Substitutions in a minibinder against a Thermoflexus HEAT repeat protein

The target was a HEAT repeat domain-containing protein from Thermoflexus sp., possibly a single domain of it.

Target sequence: MRPGRKSSCCCRGQLCVPQALPHLRRALKDKDPLVRIAAAGALGALRDPQALPRLRRALKNKDPLVRGAAAEALGQLHDPRALPRLLQALKNEDEFVRRAAAKSIGKLSPPEGQRGEILEDLAAMARSADFPPAEAAFEALWGLLTGETD

Starting binder sequence: MSKKEEFKKGRKRFKKMYRESLKLNKEMKKLAKKNDKDDEEAEELFDEFKYAFVDALIDLIRGEDPEELLEELLEKAEEWLAKFKEFLKKLKE

Here is the predicted structure of the unmutated complex.
């Protein structure tokens, strides 16, 4: 028994953040894009790992504000499984989405065996003549240099 | 004083120089085209600089002694920016 009552999810008579998470995950599919944006932000701030598949899917949303919120939320989860979709988001037509993806890639800690490949992918993109994605890739490399990884 | 603070300042300076190099390259290409000059020299200079900056960043990420490497790279970046500015000045003539 820990201080209090630690089992899987026991919130007797207490406010419990985990009870809100299923509702937030469902809100990622809401018809209202403002609700989807808010849900993505909340799931990222609460670092809900079960939101990962839905947040990765939200990177393909037709609304760029939803895509950007999803990219930012994925960075807050610190889960390298988001890397492939975040790398694609560096090529997004929307500047906000590109910036959010770059910042989030800088926060992630790729597994040691994948680090070299990710760096080569980012380097190739940063050298390209397509400057908006190239600048975003440089920002991602810069984030990895800051040591914001675990 | 703090090695981390000096390294962080150096990284910010390096990033600023990279962004400046992108702006200078755009201006160089525009002037070369406007003056109907062969832009092969301008493209070569830009590629040399772009590759050097990206390679330097990769080396910093992978490096065993990033503080010393960053100082050396900052000096080289300033030399490269000076070359870009001099070339741009010649194109304006």
């Amino acid at each position: 028994m820990r201080p209090g009552r630690k089992s899987s999810c026991c919130c007797r008579g207490q406010l419990c953040v985990p009870q809100a998470l299923p509702h937030l995950r469902r809100a990622l599919k809401d018809k209202d894009p403002l609700v989807r944006i808010a849900a993505a932000g909340a799931l990222g701030a609460l670092r809900d790992p079960q939101a990962l598949p839905r947040l990765r899917r939200a990177l393909k949303n037709k609304d760029p504000l939803v895509r950007g919120a999803a990219a930012e939320a994925l960075g807050q989860l610190h889960d390298p499984r988001a890397l492939p979709r975040l790398l694609q988001a560096l090529k997004n037509e929307d500047e906000f989405v590109r910036r959010a993806a770059a910042k989030s890639i800088g926060k992630l800690s790729p597994p040691e065996g994948q680090r070299g490949e990710i760096l080569e992918d980012l380097a190739a993109m940063a050298r390209s003549a397509d400057f908006p994605p190239a600048e975003a890739a440089f920002e991602a490399l810069w984030g990895l240099l800051t040591g914001e990884t675990d | 004083m703090s090695k981390k603070e000096e390294f962080k300042k150096g990284r910010k300076r390096f990033k600023k120089m990279y962004r400046e190099s992108l702006k200078l390259n755009k201006e160089m290409k525009k002037l070369a085209k406007k003056n109907d000059k062969d832009d092969e020299e301008a493209e070569e200079l830009f590629d040399e600089f772009k590759y050097a900056f990206v390679d330097a960043l990769i080396d910093l990420i992978r490096g065993e002694d990033p503080e010393e490497l960053l100082e050396e790279l900052l000096e080289k970046a300033e030399e490269w920016l000076a070359k870009f500015k001099e070339f741009l000045k010649k194109l304006k003539e």

All structures and binding outcomes were computed, and none were measured.

The first mutant carried Leu22Tyr in helix 1 of the binder, and its predicted affinity was essentially unaltered. The starting design had no reliable pose, whereas Tyr22 packed against target Phe131 and hydrogen-bonded to the backbone of target Ser128. These contacts brought no evident advantage, and the starting design remained the incumbent, the best design so far.

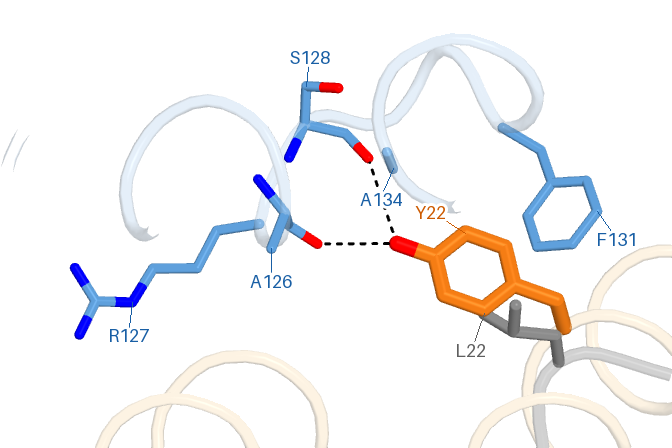
Leu22Tyr near target Ser128 and Phe131, with the old side chain in gray, the new one in orange and target residues in blue. Throughout, dashed lines are the polar contacts of just the one model drawn; the text counts only contacts that most of the models share.

With Lys12Trp+Tyr18Met in helix 1 and Val54Trp in helix 2, binding was expected to decrease relative to the incumbent. Neither design could be placed reliably on the target, so contacts offered no explanation, and the set was discarded.

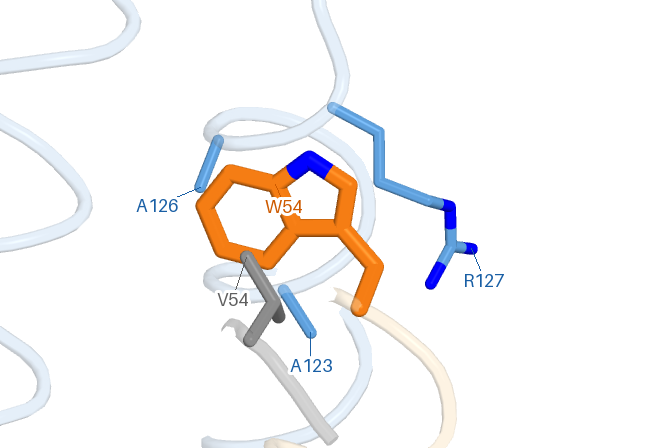
Val54Trp with target Ala123, Ala126 and Arg127.

For Phe14Asn+Leu57Trp+Arg62Gln, modelled binding came out weaker than for the incumbent. The mutant traded an aromatic ring for a small amide in helix 1, and added bulk and removed a charge in helix 2. The pose again stayed uncertain, leaving the cause unresolved.

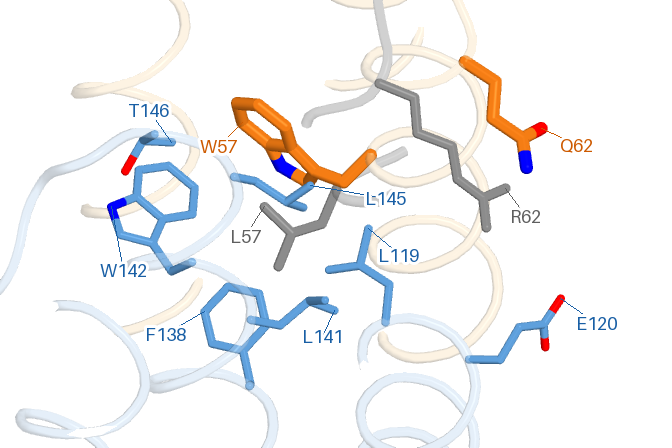
Leu57Trp and Arg62Gln with target Leu119, Phe138, Leu141, Trp142 and Leu145.

Leu57Ile rendered the binder neither more nor less potent in the prediction. Ile57 settled against target Phe138, Leu141 and Trp142, a hydrophobic patch suited to an aliphatic side chain. Moving the branch point gave no apparent benefit, and leucine was kept.

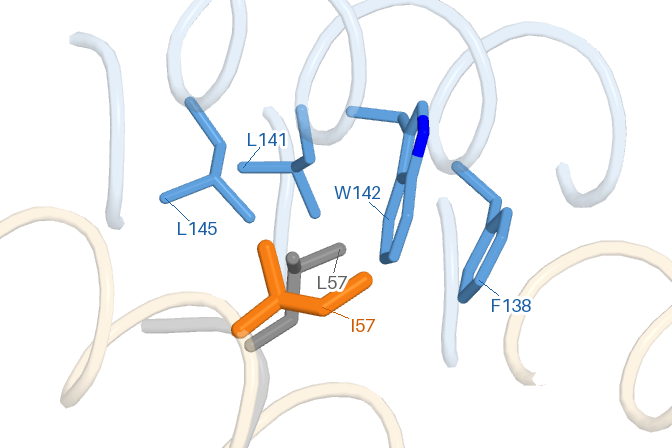
Leu57Ile with target Phe138, Leu141, Trp142 and Leu145.

The Tyr51Trp mutant was predicted to perform on par with the incumbent. Enlarging this helix 2 aromatic left the binding mode as uncertain as before, and the substitution was not retained.

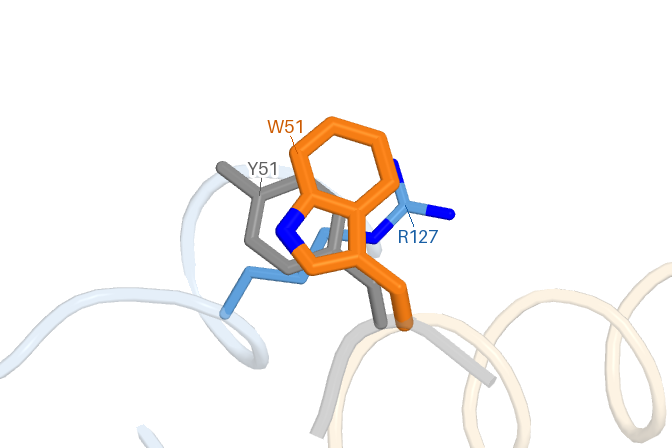
Tyr51Trp beside target Arg127.

The Lys50Arg mutant looked like a better binder than the incumbent in the model. Where the lysine design had lacked a settled pose, Arg50 in helix 2 hydrogen-bonded to the backbone of target Arg127 and packed against target Phe131. The charge was unchanged, so the gain probably came from the flat guanidinium group, which can both donate hydrogen bonds and lie against an aromatic ring. This mutant became the incumbent.

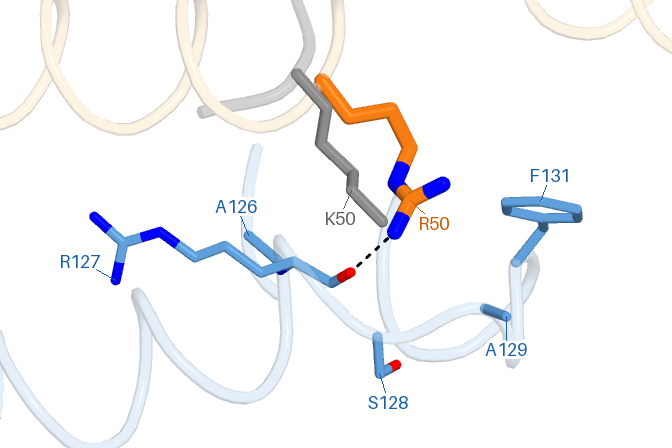
Lys50Arg with target Ala126, Arg127, Ser128, Ala129 and Phe131.

Predicted affinity for Lys4Pro+Tyr18Gln+Ile61Val was severely compromised. In the incumbent, Lys4 formed a salt bridge with target Glu148, Tyr18 packed against target Glu135 and Phe138, and Ile61 met target Leu119, Leu141 and Leu145. The mutant had no dependable pose. Losing a charge pair and hydrophobic surface at both helices could account for this, although the individual effects were inseparable.

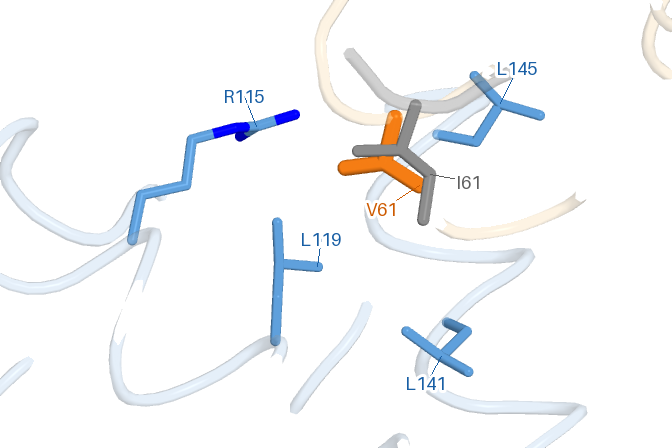
Ile61Val with target Arg115, Leu119, Leu141 and Leu145.

Once Arg50Trp was introduced, binding was expected to fall sharply below that of the incumbent. The backbone hydrogen bond to target Arg127 and the packing against target Phe131 gave way to an unresolved pose. A bulky indole apparently could not replace the reach and hydrogen bonding of arginine, which was kept.

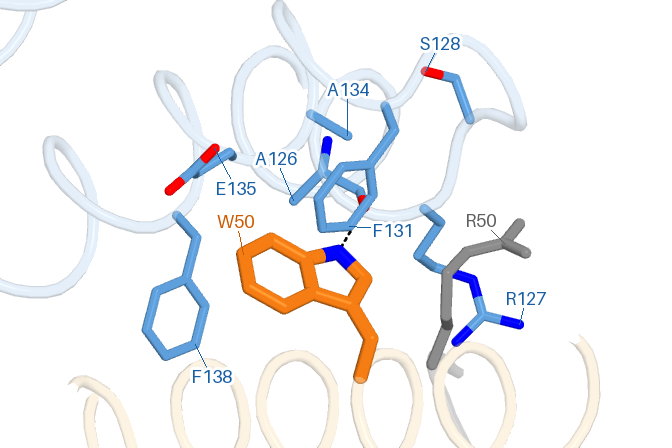
Arg50Trp with target Ala126, Arg127, Ser128 and Phe131.

With Lys15Tyr+Ile58Ala+Leu60Ile, computed binding came out far weaker than for the incumbent. Lys15 had formed a salt bridge with target Glu139, while Ile58 and Leu60 in helix 2 had covered target Leu119 and Leu145, respectively. No trustworthy pose remained. Removing the charge, truncating one hydrophobic side chain and reshaping another might each have contributed.

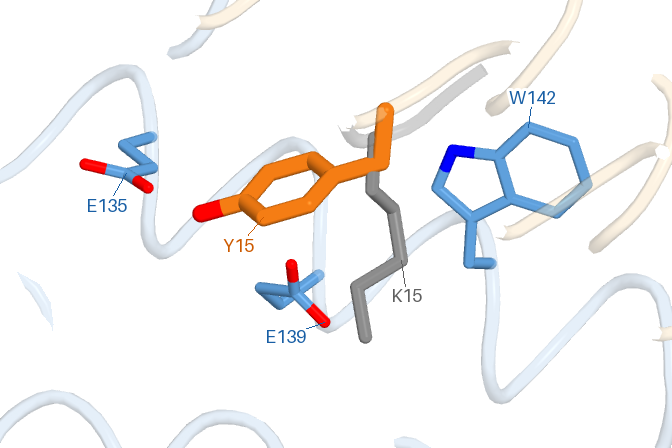
Lys15Tyr, laid onto the earlier design's pose, with target Glu135, Glu139 and Trp142.

Arg11Tyr+Leu22Phe+Arg50Leu rendered the binder less potent in the prediction. Tyr11 in helix 1 still packed against target Trp142 but lacked the arginine's hydrogen bond to the backbone of target Glu148. Phe22 kept target Phe131 and added Ala134. Leu50 packed against target Arg127, but gave up the backbone hydrogen bond and the Phe131 contact. Elsewhere, binder Tyr18 gained backbone hydrogen bonds to the target, while Phe7, Val54 and Ile58 lost hydrophobic contacts. The result was consistent with a need for Arg50 without isolating it, and the incumbent stood.

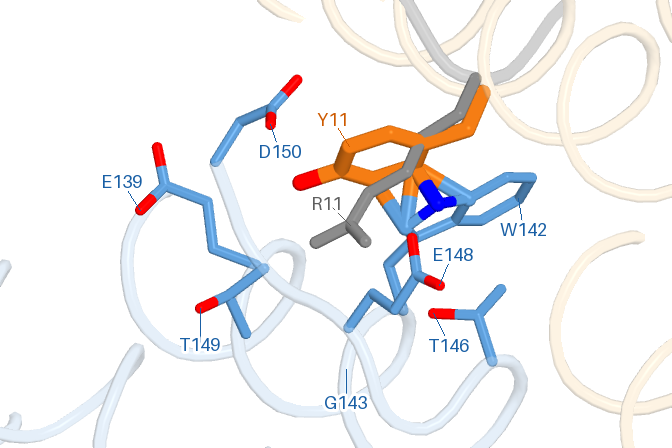
Arg11Tyr with target Glu139, Trp142, Thr146 and Glu148.

The Lys15His+Leu22Val+Val54Thr mutant was predicted to perform better than the incumbent. His15 exchanged the lysine's salt bridge with target Glu139 for hydrogen bonds and packing with both Glu139 and Trp142. Val22 only grazed target Phe131, against which leucine had packed. Thr54, similar in shape to valine, stayed against target Ala123, Ala126 and Arg127 but lost Phe138. Binder Lys26 replaced Arg19 as the salt-bridge partner of target Glu135, and Leu57 and Ile58 gained target Leu145 and Leu141, respectively. The dual role of the imidazole was a plausible source of the gain, but no substitution was tested alone. All three passed into the new incumbent.

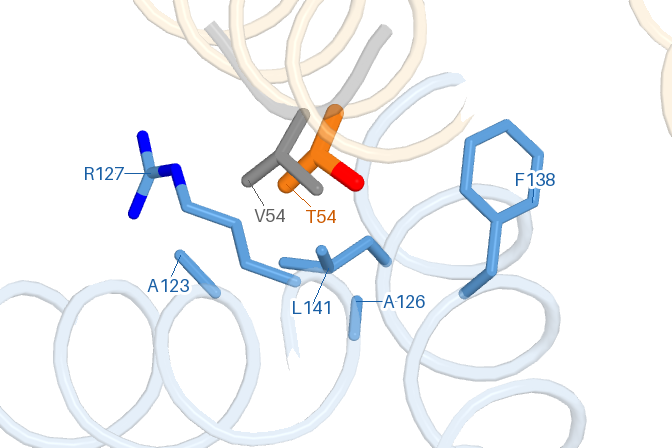
Val54Thr with target Ala123, Ala126, Arg127, Phe138 and Leu141.

The Lys12Arg mutant looked like neither a better nor a worse binder in the model. Both side chains merely brushed target Trp142 from helix 1, suggesting that this position was too peripheral for the exchange to matter. Lysine was retained.

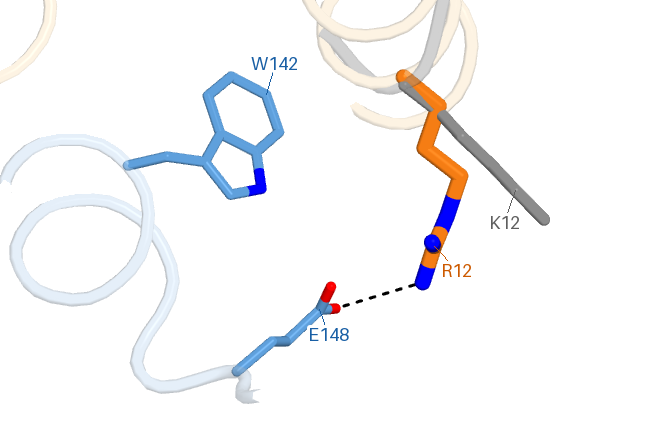
Lys12Arg near target Trp142 and Glu148.

Predicted affinity for Tyr51Lys was improved. Like the tyrosine, Lys51 packed against target Arg127, although it brought a like charge close to that residue, which would ordinarily be unfavorable. Neighboring binder Arg50 also gained packing against Arg127. A slimmer side chain at position 51 may have let Arg50 seat more closely, but the contacts did not fully explain the result. This mutant became the incumbent.

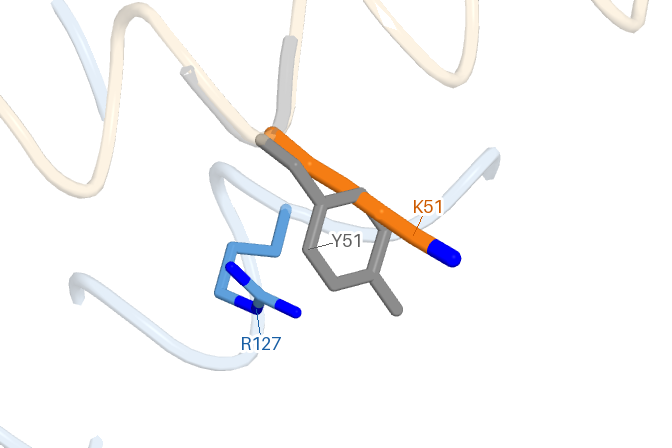
Tyr51Lys beside target Arg127.

With Arg11Gln+Phe14Asn+Ala82Lys, binding was expected to drop far below that of the incumbent. Gln11 packed against target Leu145 instead of Trp142. Phe14 had rested on target Phe138 and Trp142, whereas Asn14 scarcely reached the tryptophan. Position 82, in helix 3, made no consistent target contact in either form. Despite some new contacts elsewhere, binder His15 lost its hydrogen bond to Trp142, and binder Phe46 lost target Phe131. Uncovering the target's aromatic patch was the likeliest cause, though the substitutions were not separated.

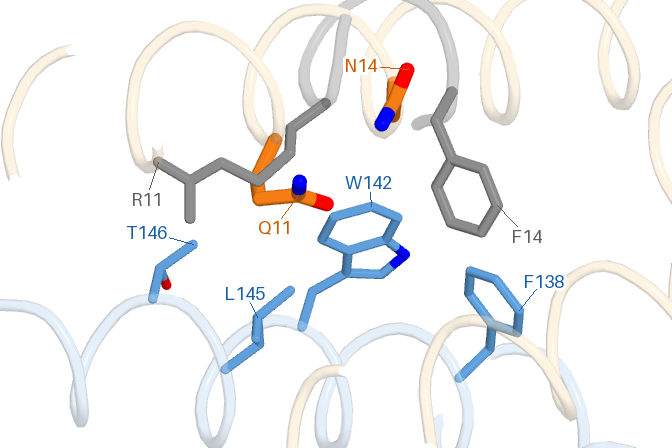
Arg11Gln and Phe14Asn with target Phe138, Trp142, Leu145 and Thr146.

For Ile58Val, modelled binding came out about equal to the incumbent's. Ile58 had packed against target Ala123 and Leu141, and the shorter valine met target Leu119 instead. One nonpolar contact seemed to compensate for the others, and isoleucine was kept.

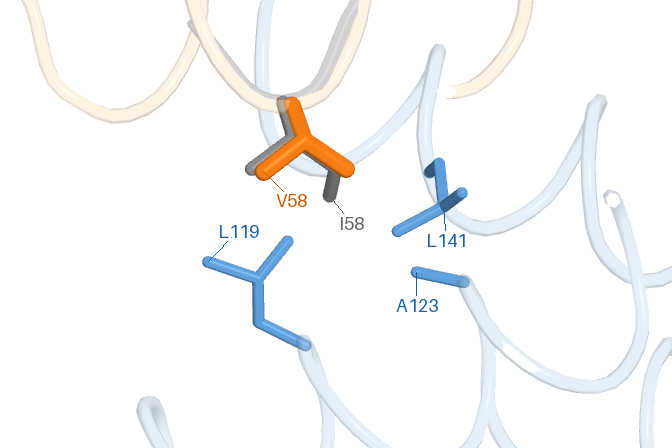
Ile58Val with target Leu119, Ala123 and Leu141.

Thr54Asn rendered the binder much less potent in the prediction. Asn54 still touched target Ala126 and Arg127, but replaced packing against Ala123 with a hydrogen bond to its backbone. Binder Arg50 also gained a hydrogen bond to the backbone of target Ala126. The site appeared to favor a compact, β-branched side chain, and the added bonds may not have repaid the cost of burying an amide. Threonine was retained.

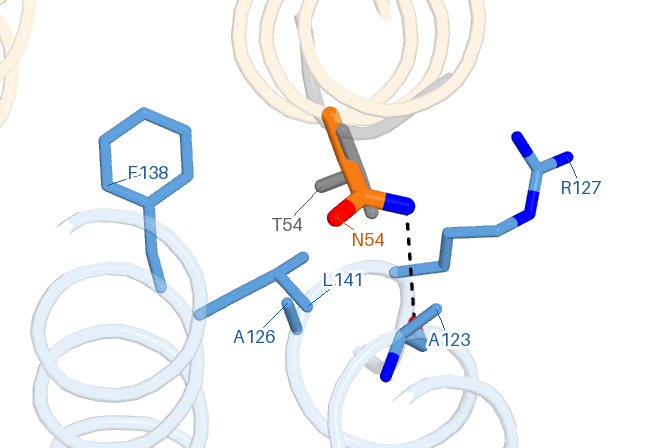
Thr54Asn with target Ala123, Ala126, Arg127, Phe138 and Leu141.

The Arg11Phe+Arg50Met+Leu57Val mutant was predicted to perform far worse than the incumbent. Arg11 had packed against target Trp142, and Leu57 against target Phe138, Leu141, Trp142 and Leu145. Arg50 had lain along target residues 126–129 and Phe131, hydrogen-bonding to the backbone of Arg127 and Ser128. The mutant could not be positioned with confidence. Methionine cannot donate those bonds and valine has less reach than leucine, so several losses may have combined.

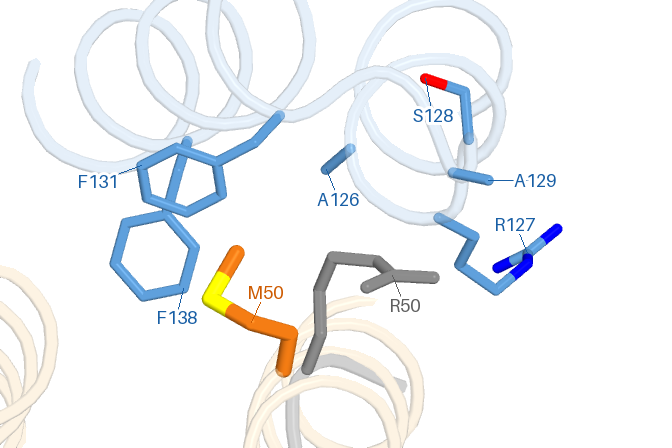
Arg50Met with target Ala126, Arg127, Ser128, Ala129 and Phe131.

The best design overall carried Lys15His+Leu22Val+Lys50Arg+Tyr51Lys+Val54Thr. It was predicted to bind far better than the starting design, through a confidently modelled interface.

Final binder sequence: MSKKEEFKKGRKRFHKMYRESVKLNKEMKKLAKKNDKDDEEAEELFDEFRKAFTDALIDLIRGEDPEELLEELLEKAEEWLAKFKEFLKKLKE

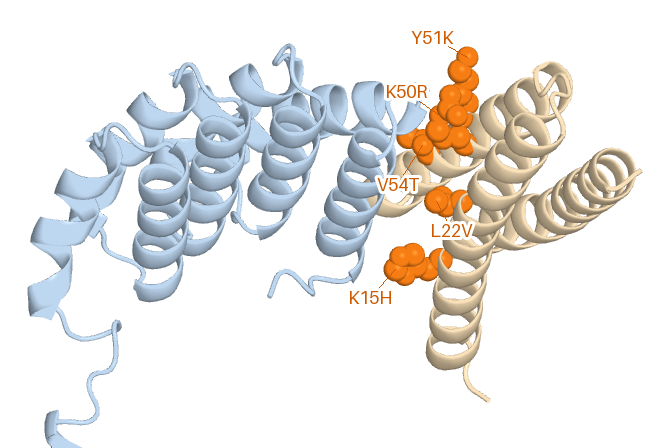
The final complex, with the target in pale blue, the binder in pale orange and side chains that differ from the start as orange spheres.

The predictions favored a binder that covered the target's hydrophobic helical face and held the adjacent loop by its backbone. The clearest preference was for arginine at binder position 50, hydrogen-bonded to target Arg127 and Ser128 and packed against Phe131, which binder Val22 and Phe46 also contacted in the final model. Position 54 called for a small, branched residue such as threonine against target Ala123 and Ala126. Binder aromatics at 14, 18 and 53 covered target Phe138, with Phe14 and Arg11 reaching Trp142, while aliphatic residues at 57, 58, 60 and 61 together covered target Leu119, Leu141 and Leu145.

Around this core, the favored design placed His15 against target Glu139 and Trp142, had lysine rather than tyrosine at 51, and paired binder Arg19, Lys26 and Asp55 with target Glu139, Glu135 and Arg127, respectively. Conservative exchanges at 12 and 58 were tolerated. The predictions argued against replacing Arg50 or placing asparagine at 54 and, less directly because those substitutions came in groups, against small polar residues at 14 or 18 and trimming several interface side chains at once.